Biochemist: The target, an RNA-binding protein from Eubacteriales, has a lone tryptophan, set in a helix at the site this antibody Fv faces.

Target: MKMELYCPARSLAGHDKNQYFIIVSDEGEYVAMANGTTHRVDDPKRKNKKHIQAGKTPLFTASPTDEEIRNELNAWVKRHGCI

Starting Fv: VH: EVQLVESGGGLVQPGGSLRLSCAASGYDITFFEMHWVRQAPGKGLEWIGGIDAYNGEKIFSPKFKGRFTISADTSKNTAYLQMNSLRAEDTAVYYCARIGMGNGFAYWGQGTLVTVSS VL: DIQMTQSPSSLSASVGDRVTITCRASSSDVDNYVHWYQQKPGKAPKLLIYSNSNLQSGVPSRFSGSRSGTDFTLTISSLQPEDFATYYCQQYYDTATFGQGTKVEIK

Here is the predicted structure of the unmutated complex.
């Protein structure tokens, strides 16, 4: 299953259930995801695609920084999740 | 903007049933858990349960399992609380709430009053 | 089943006072999942602090949250007239539980 990079993602299971991330890499059965805080762009979290809910619209057109991720995830959660 | 509007409250006799609705707008209910919280007159907040409309998973306070059920209709962007075998002690304002960052309940409806009285 | 024991149940304070409200969790499993709410009469609760210490968007910076072991604290650094309300803590690790509330009244 191919994932669109830089889309928002919600974790569906595990210790990070209901945390929100940006997909930064598509790695086959897994994605790498970053939130700009506990999981930074240079050390992202690997998650099975079965355990995420991905948004359809990228929040970035190029690889974001940790600060850009923090700001945009906060805005996305605050405004809406209907993208 | 995110809005939640509860409806379906009213007067009901003991032993009766009532279904409350929480109509959501400004977002897709499948991306954020929806929870029900009640508050009896002059009392504190009491969590009832919640639903993840993406996969239909539900969680309940042990106090309410068996009498109350929670559901969602994603085509209507609406969550529901079905209350059965109502008692006077169930008289309360019922709120729906949506999580935000970190599972805090960031958005709340205005509440709907349920009165259980003969 | 995690209980949240909130103290005090009420307090009186003057504008400008520093106010602290404490919740004690019955288990350390609550970790980063304690939240704080403000509620005024006839209104729905308003989220102030999520995940122990994060300020919700639009909430004044005089509100802060902290943790020491199983004790969680809400602090209002300089009480304002609009801060007279009832405050609730909440844990949400597996199931959610609210504290019983702390009413903050004008002295």
């Amino acid at each position: 299953m191919k994932m669109e990079l830089y889309c928002p993602a919600r974790s569906l299971a595990g210790h990070d259930k209901n945390q929100y991330f940006i997909i930064v890499s598509d790695e086959g059965e897994y994605v790498a995801m970053a939130n700009g805080t506990t999981h930074r762009v240079d050390d992202p979290k690997r998650k099975n695609k079965k355990h995420i809910q991905a948004g359809k619209t990228p929040l970035f057109t190029a690889s974001p920084t940790d600060e850009e991720i923090r700001n945009e995830l906060n805005a996305w959660v605050k405004r809406h999740g209907c993208i | 903007e995110v809005q939640l509007v509860e409806s379906g409250g009213g007067l009901v006799q003991p032993g009766g049933s009532l279904r409350l609705s929480c109509a959501a707008s400004g977002y897709d209910i499948t991306f954020f858990e929806m929870h029900w919280v009640r508050q009896a007159p002059g009392k504190g907040l009491e969590w009832i349960g919640g639903i993840d409309a993406y996969n239909g998973e539900k969680i309940f306070s042990p106090k309410f399992k068996g009498r109350f059920t929670i559901s969602a209709d994603t085509s209507k962007n609406t969550a529901y609380l079905q209350m059965n075998s109502l008692r006077a002690e169930d008289t309360a304002v019922y709120y729906c709430a949506r999580i935000g960052m970190g599972n805090g309940f960031a958005y709340w409806g205005q509440g709907t009053l349920v009165t259980v009285s003969s | 089943d995690i209980q949240m024991t909130q103290s005090p149940s009420s307090l009186s304070a003057s504008v400008g006072d520093r106010v602290t409200i404490t919740c004690r969790a019955s288990s350390s499993d609550v970790d980063n999942y304690v939240h704080w709410y403000q509620q005024k009469p006839g209104k729905a609760p308003k989220l102030l602090i999520y995940s122990n210490s994060n300020l919700q968007s639009g909430v004044p910076s005089r509100f802060s949250g902290s943790r020491s072991g199983t004790d969680f604290t809400l602090t209002i650094s300089s009480l304002q007239p609009e801060d007279f309300a009832t405050y609730y803590c909440q844990q949400y690790y597996d199931t959610a539980t609210f504290g019983q509330g702390t009413k903050v009244e004008i002295k």

Structural biologist: Every structure and outcome here comes from prediction, with no affinity measured. Numbering is sequential along each chain. H: and L: mark the heavy and light chains, and target residues have no prefix.

Biochemist: What about H:F31K+H:E33T? In CDR-H1, H:F31 packs against Q53, A54, W76 and G81, its backbone hydrogen-bonding to R10 and Y20. H:E33 hydrogen-bonds to N18.

Structural biologist: Predicted affinity is far lower, with no reliable pose. Lysine may put an unwelcome charge near R10, and threonine may fall short of N18.

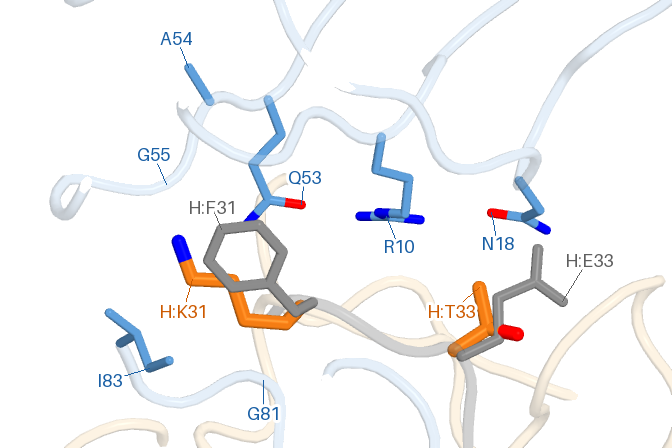
H:F31K+H:E33T overlaid on the parent pose near R10, N18 and Q53, with old side chains gray, new ones orange and target residues blue. Each close-up shows one of several predicted models, with close polar atoms joined by dashes; the text counts only contacts that most of the models share.

Biochemist: And H:T30P+H:F31I+H:F32Y? Besides H:F31, this replaces H:T30, which hydrogen-bonds to R10 and Q53, and H:F32, which touches Y20, W76, V77 and G81.

Structural biologist: It scores far below the parent sequence, and its placement is uncertain. Proline and branched isoleucine could distort a backbone that itself bonds to the target.

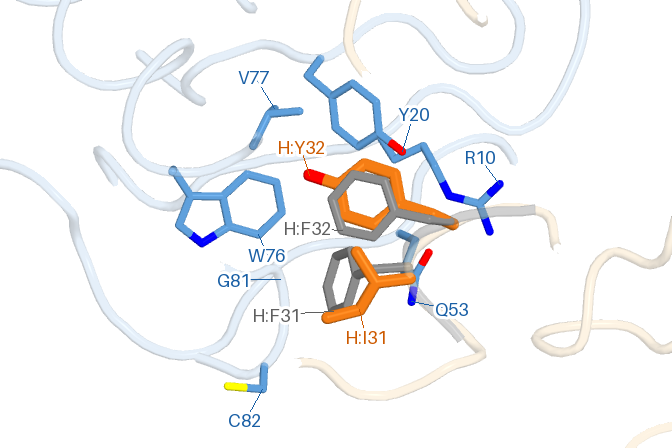
H:F31I+H:F32Y overlaid on the parent pose near R10, Y20 and W76.

Biochemist: Next is H:Y27F+H:F31Y+H:Y54T. H:Y27 rests on H80, H:F31 on W76, and H:Y54, in CDR-H2, on L12 and Q53.

Structural biologist: Predicted binding is greatly reduced, without a trustworthy pose. Threonine probably covers L12 poorly, and a hydroxyl at H:31 may be hard to bury.

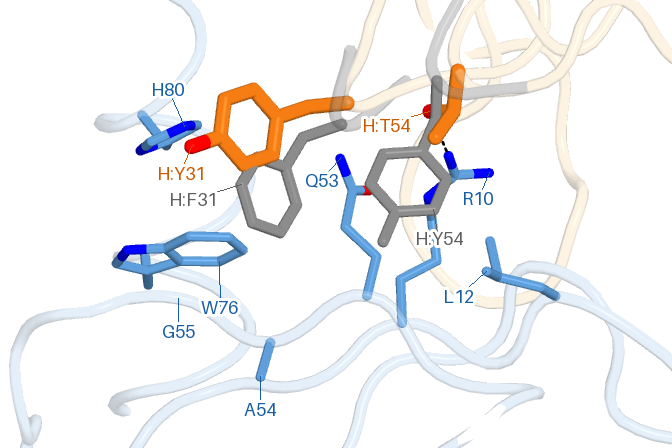
H:F31Y+H:Y54T with R10, L12, Q53 and W76.

Biochemist: H:F31L+H:D52E changes that same ring and the aspartate salt-bridged to R10. What happens?

Structural biologist: The candidate is much less likely to bind, by the model, and has no settled position. Both substitutions preserve chemical character, so shape or reach may be the problem.

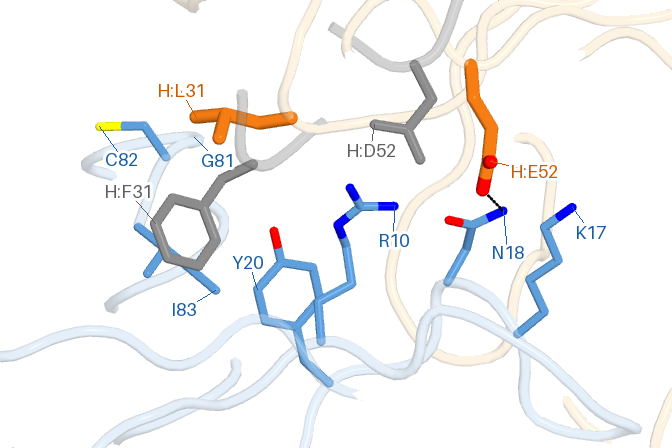
H:F31L+H:D52E with R10, N18 and Y20.

Biochemist: In CDR-H3, H:G100 grazes Y20 and V77, and H:M101 packs against V77. What of H:G100L+H:M101Q?

Structural biologist: Predicted binding is essentially unchanged, so the parent sequence stays. Leucine takes over V77 and glutamine lies against Y20. K17 switches its salt bridge from H:E57 to H:E33, and H:F32 leaves W76. Gains and losses seem to cancel.

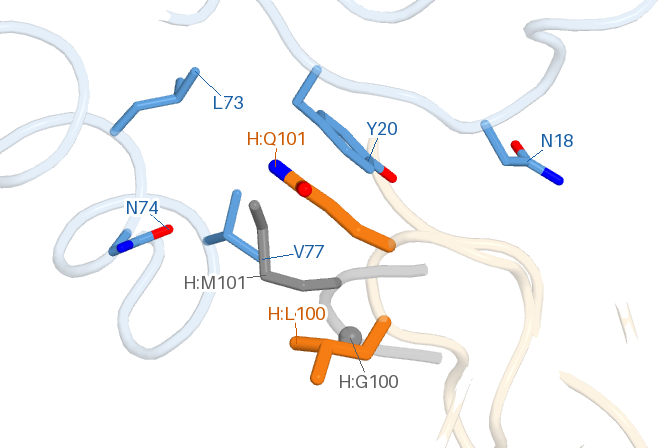
H:G100L+H:M101Q with Y20 and V77.

Biochemist: And H:N103H+L:S57I? H:N103 hydrogen-bonds to N18, and L:S57, in CDR-L2, to K78.

Structural biologist: The predicted effect is negative, though milder than the earlier losses. The pose is uncertain, but isoleucine lacks serine's hydroxyl, and histidine may not reproduce the amide's geometry.

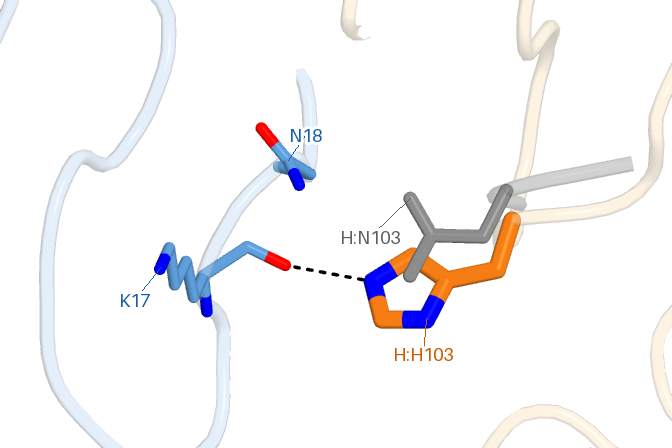
H:N103H with K17 and N18.

Biochemist: H:Y27Q+H:F32L+H:I99Q replaces residues lying against H80, the Y20 and W76 patch, and N18, respectively.

Structural biologist: Predicted affinity is much lower, and no convincing pose emerges. Trading two packing side chains for flexible, polar glutamines could loosen the fit.

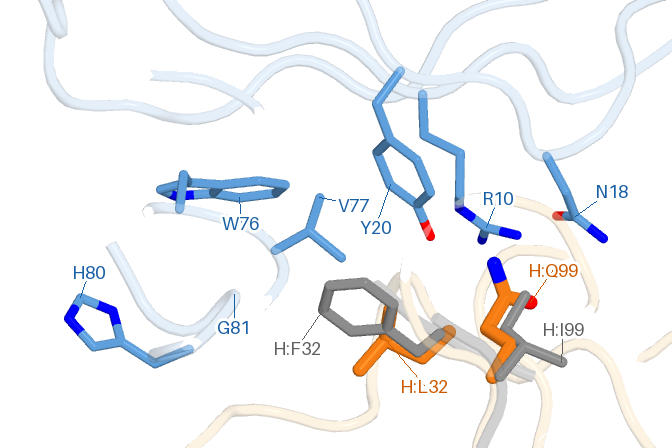
H:F32L+H:I99Q overlaid on the parent pose near N18, Y20 and W76.

Biochemist: What about H:F31K+H:E33T+H:I99T? H:F31 touches W76, while the other two meet N18.

Structural biologist: It scores far below the parent sequence, with no dependable pose. Adding H:I99T does not rescue the earlier pair and may strip more support from N18.

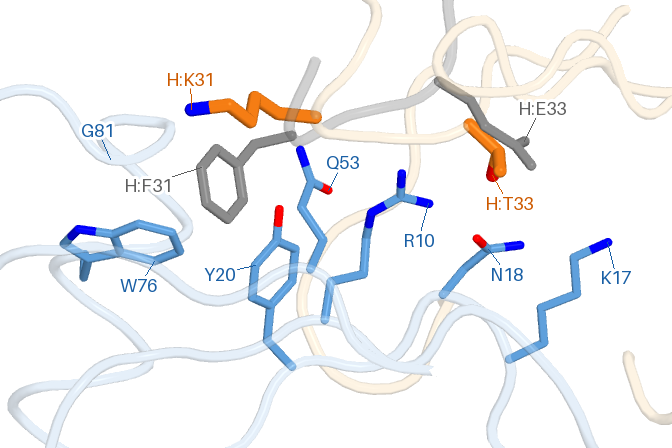
H:F31K+H:E33T with R10, N18 and W76.

Biochemist: Then H:D28T+H:F31K+H:M101D, where the old residues contact C82, W76 and V77, respectively?

Structural biologist: Predicted binding is sharply reduced, leaving the placement unresolved. Lysine and aspartate bring charges to nonpolar contacts, where shedding water is probably costly.

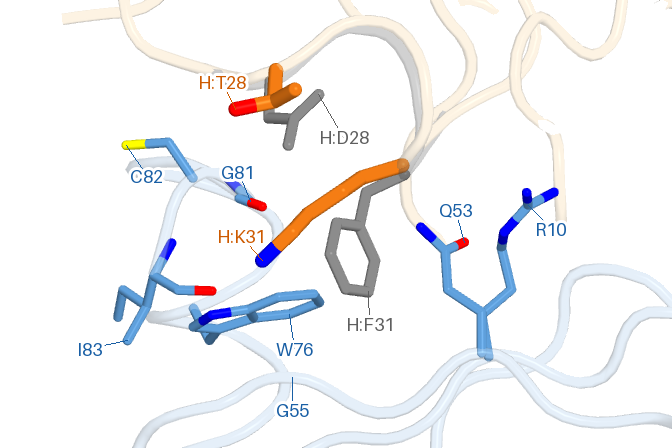
H:D28T+H:F31K overlaid on the parent pose near R10, W76 and C82.

Biochemist: H:F31M+H:F32G+H:Y107F removes both CDR-H1 rings beside W76, plus the hydroxyl of H:Y107, a residue hydrogen-bonded to the K78 backbone. How does it fare?

Structural biologist: Predicted affinity is higher, and this becomes the parent sequence. The pose shifts. H:M31 keeps the backbone bonds and packs against W76, H80 and C82, while H:G32 makes only glancing contact. H:F107 and H:M101 reach I83, H:V2 meets G81, and H:E33 takes K17 from H:E57. H:R98 and H:M101 let go of V77. Flexible methionine beside tiny glycine may let the target's tail settle differently, though no substitution is isolated.

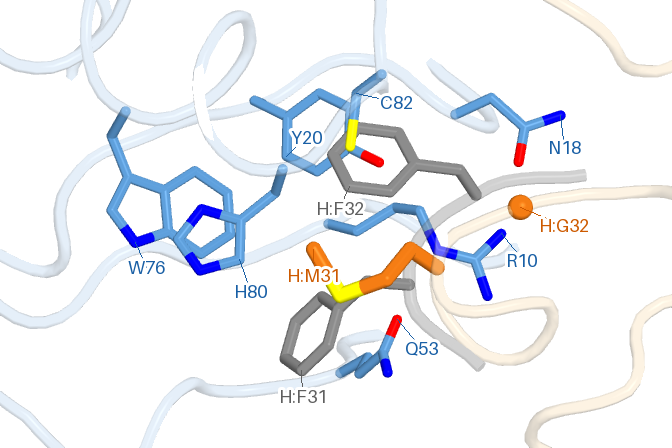
H:F31M+H:F32G with Y20, W76, H80 and C82.

Biochemist: Next, H:E57L+H:N103Y+L:Y33N. H:E57 now has no steady partner, H:N103 hydrogen-bonds to K17 and N18, and L:Y33 bonds to and packs against H15.

Structural biologist: The predicted effect is strongly negative, with no credible pose. Tyrosine may crowd N18, while asparagine offers H15 less surface.

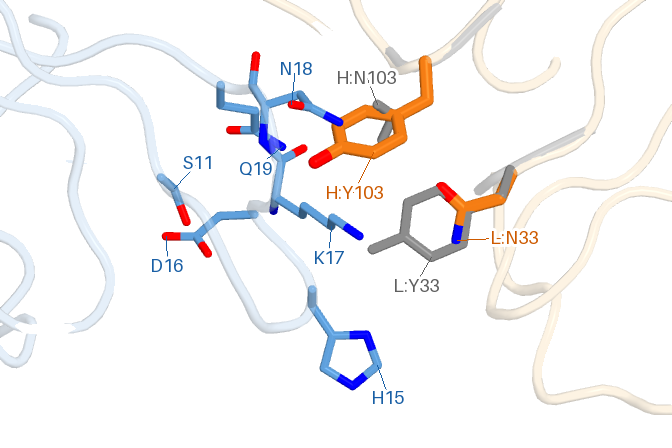
H:N103Y+L:Y33N overlaid on the parent pose near H15, K17 and N18.

Biochemist: And H:M31K+H:G32F? The methionine lies against W76, H80 and C82, and the glycine skims R10 and N18.

Structural biologist: By the model, it is far less likely to bind, and its position is doubtful. Lysine puts charge at a packing site, and the restored ring may not suit the shifted pose.

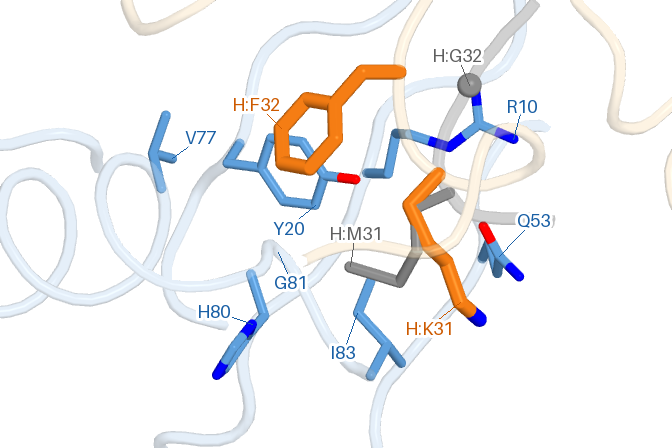
H:M31K+H:G32F with R10, Y20 and H80.

Biochemist: H:T30Y+H:G32D+H:F107D alters that glycine, the threonine whose backbone bonds to R10 and Q53, and the ring on I83.

Structural biologist: Predicted affinity is far lower, without a reliable pose. Aspartate is a poor partner for I83, and the larger CDR-H1 residues may not fit.

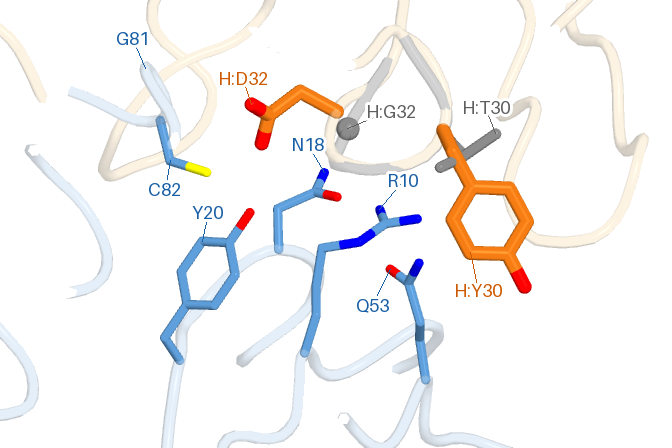
H:T30Y+H:G32D overlaid on the parent pose near R10, N18 and Q53.

Biochemist: What about H:Y27T+H:R98K? These now pack against G81 and C82, respectively.

Structural biologist: Predicted binding is improved, and both substitutions carry forward. H:T27 hydrogen-bonds to the backbone of H80 and G81, while H:K98 only brushes G81. H:M101 gains a backbone bond with C82, and H:F107 reaches G81. Smaller residues may let the tail nestle closer, outweighing the loss of H:M31's backbone bonds and L:Y33's bond to the H15 backbone.

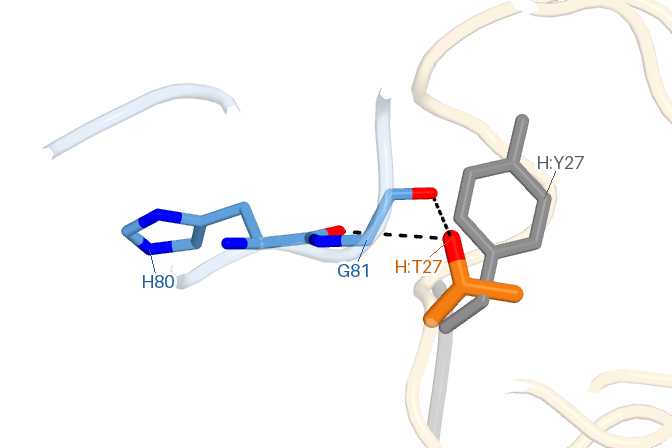
H:Y27T with H80 and G81.

Biochemist: Then H:Y54F+L:Q56M+L:S57A? H:Y54 covers L12 and Q53, L:Q56 scarcely reaches I83, and L:S57 has no lasting contact.

Structural biologist: It scores above the parent sequence and replaces it. H:F54 keeps the same partners, so the hydroxyl seems dispensable, and neither light-chain residue holds the target. H:M101 regains V77, H:F107 adds C82, and H:G102 forms a backbone bond with N18. The contacts do not reveal which substitution is responsible.

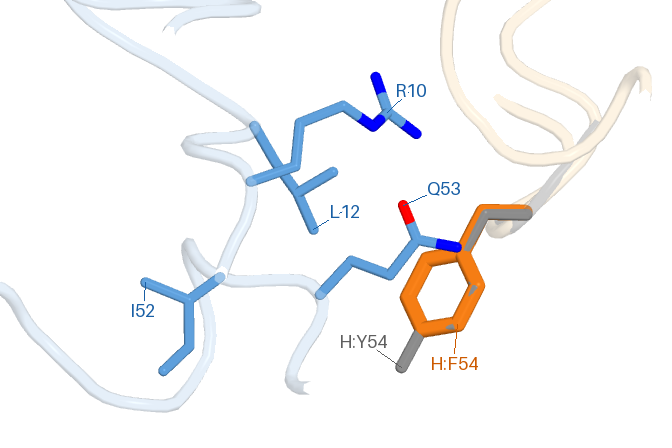
H:Y54F with L12 and Q53.

Biochemist: And H:G32E+H:G100L+L:Y93N? Both glycines lightly touch R10, N18 and Y20, while L:Y93 skims G14, H15 and K17.

Structural biologist: The predicted effect is strongly negative, and the pose uncertain. Added bulk may crowd the interface, although H:G100L is tolerated alongside H:M101Q in the starting pose.

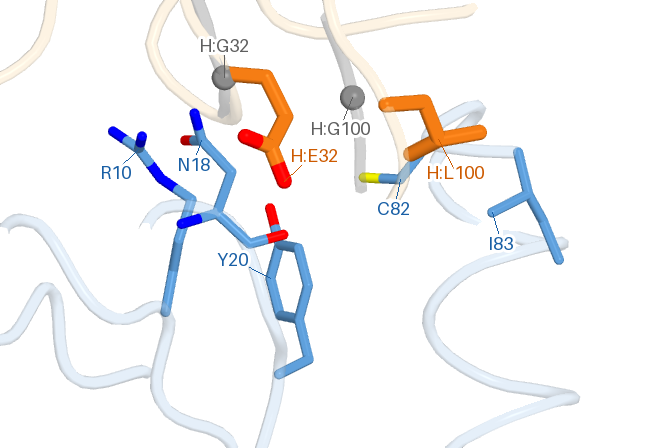
H:G32E+H:G100L overlaid on the parent pose near R10, N18 and Y20.

Biochemist: Which design is best overall?

Structural biologist: The one carrying H:Y27T+H:F31M+H:F32G+H:Y54F+H:R98K+H:Y107F+L:Q56M+L:S57A. Its predicted affinity is far higher than the starting design's, with a confidently modelled interface.

Final Fv: VH: EVQLVESGGGLVQPGGSLRLSCAASGTDITMGEMHWVRQAPGKGLEWIGGIDAFNGEKIFSPKFKGRFTISADTSKNTAYLQMNSLRAEDTAVYYCAKIGMGNGFAFWGQGTLVTVSS VL: DIQMTQSPSSLSASVGDRVTITCRASSSDVDNYVHWYQQKPGKAPKLLIYSNSNLMAGVPSRFSGSRSGTDFTLTISSLQPEDFATYYCQQYYDTATFGQGTKVEIK

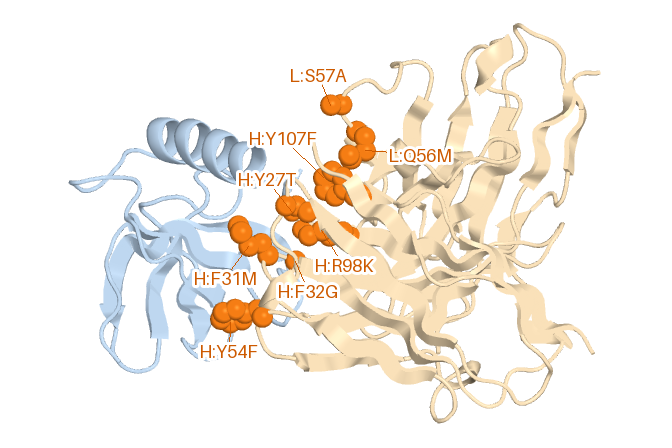
The final complex, with the target pale blue, the binder pale orange and side chains differing from the start as orange spheres.

Biochemist: What does this target want from a binder?

Structural biologist: The predictions favor nonpolar packing around the target's helix and tail: methionine at H:31 against W76, H80 and C82, methionine at H:101 against Y20, V77 and I83, and phenylalanine at H:107 along G81 to I83. They also favor glycine at H:32, a small hydrogen-bonding residue at H:27, and a ring at H:54 over L12.

Polar contacts complete the modelled interface. Acidic H:D52 and H:E33 pair with R10 and K17, the H:T30 backbone holds R10 and Q53, and H:G102 and H:N103 bond to N18.

The predictions argue against charge at H:31 or H:107, rings at H:103, and bulk at H:32 once the pose has shifted. Since substitutions always come in groups, these preferences remain inferences.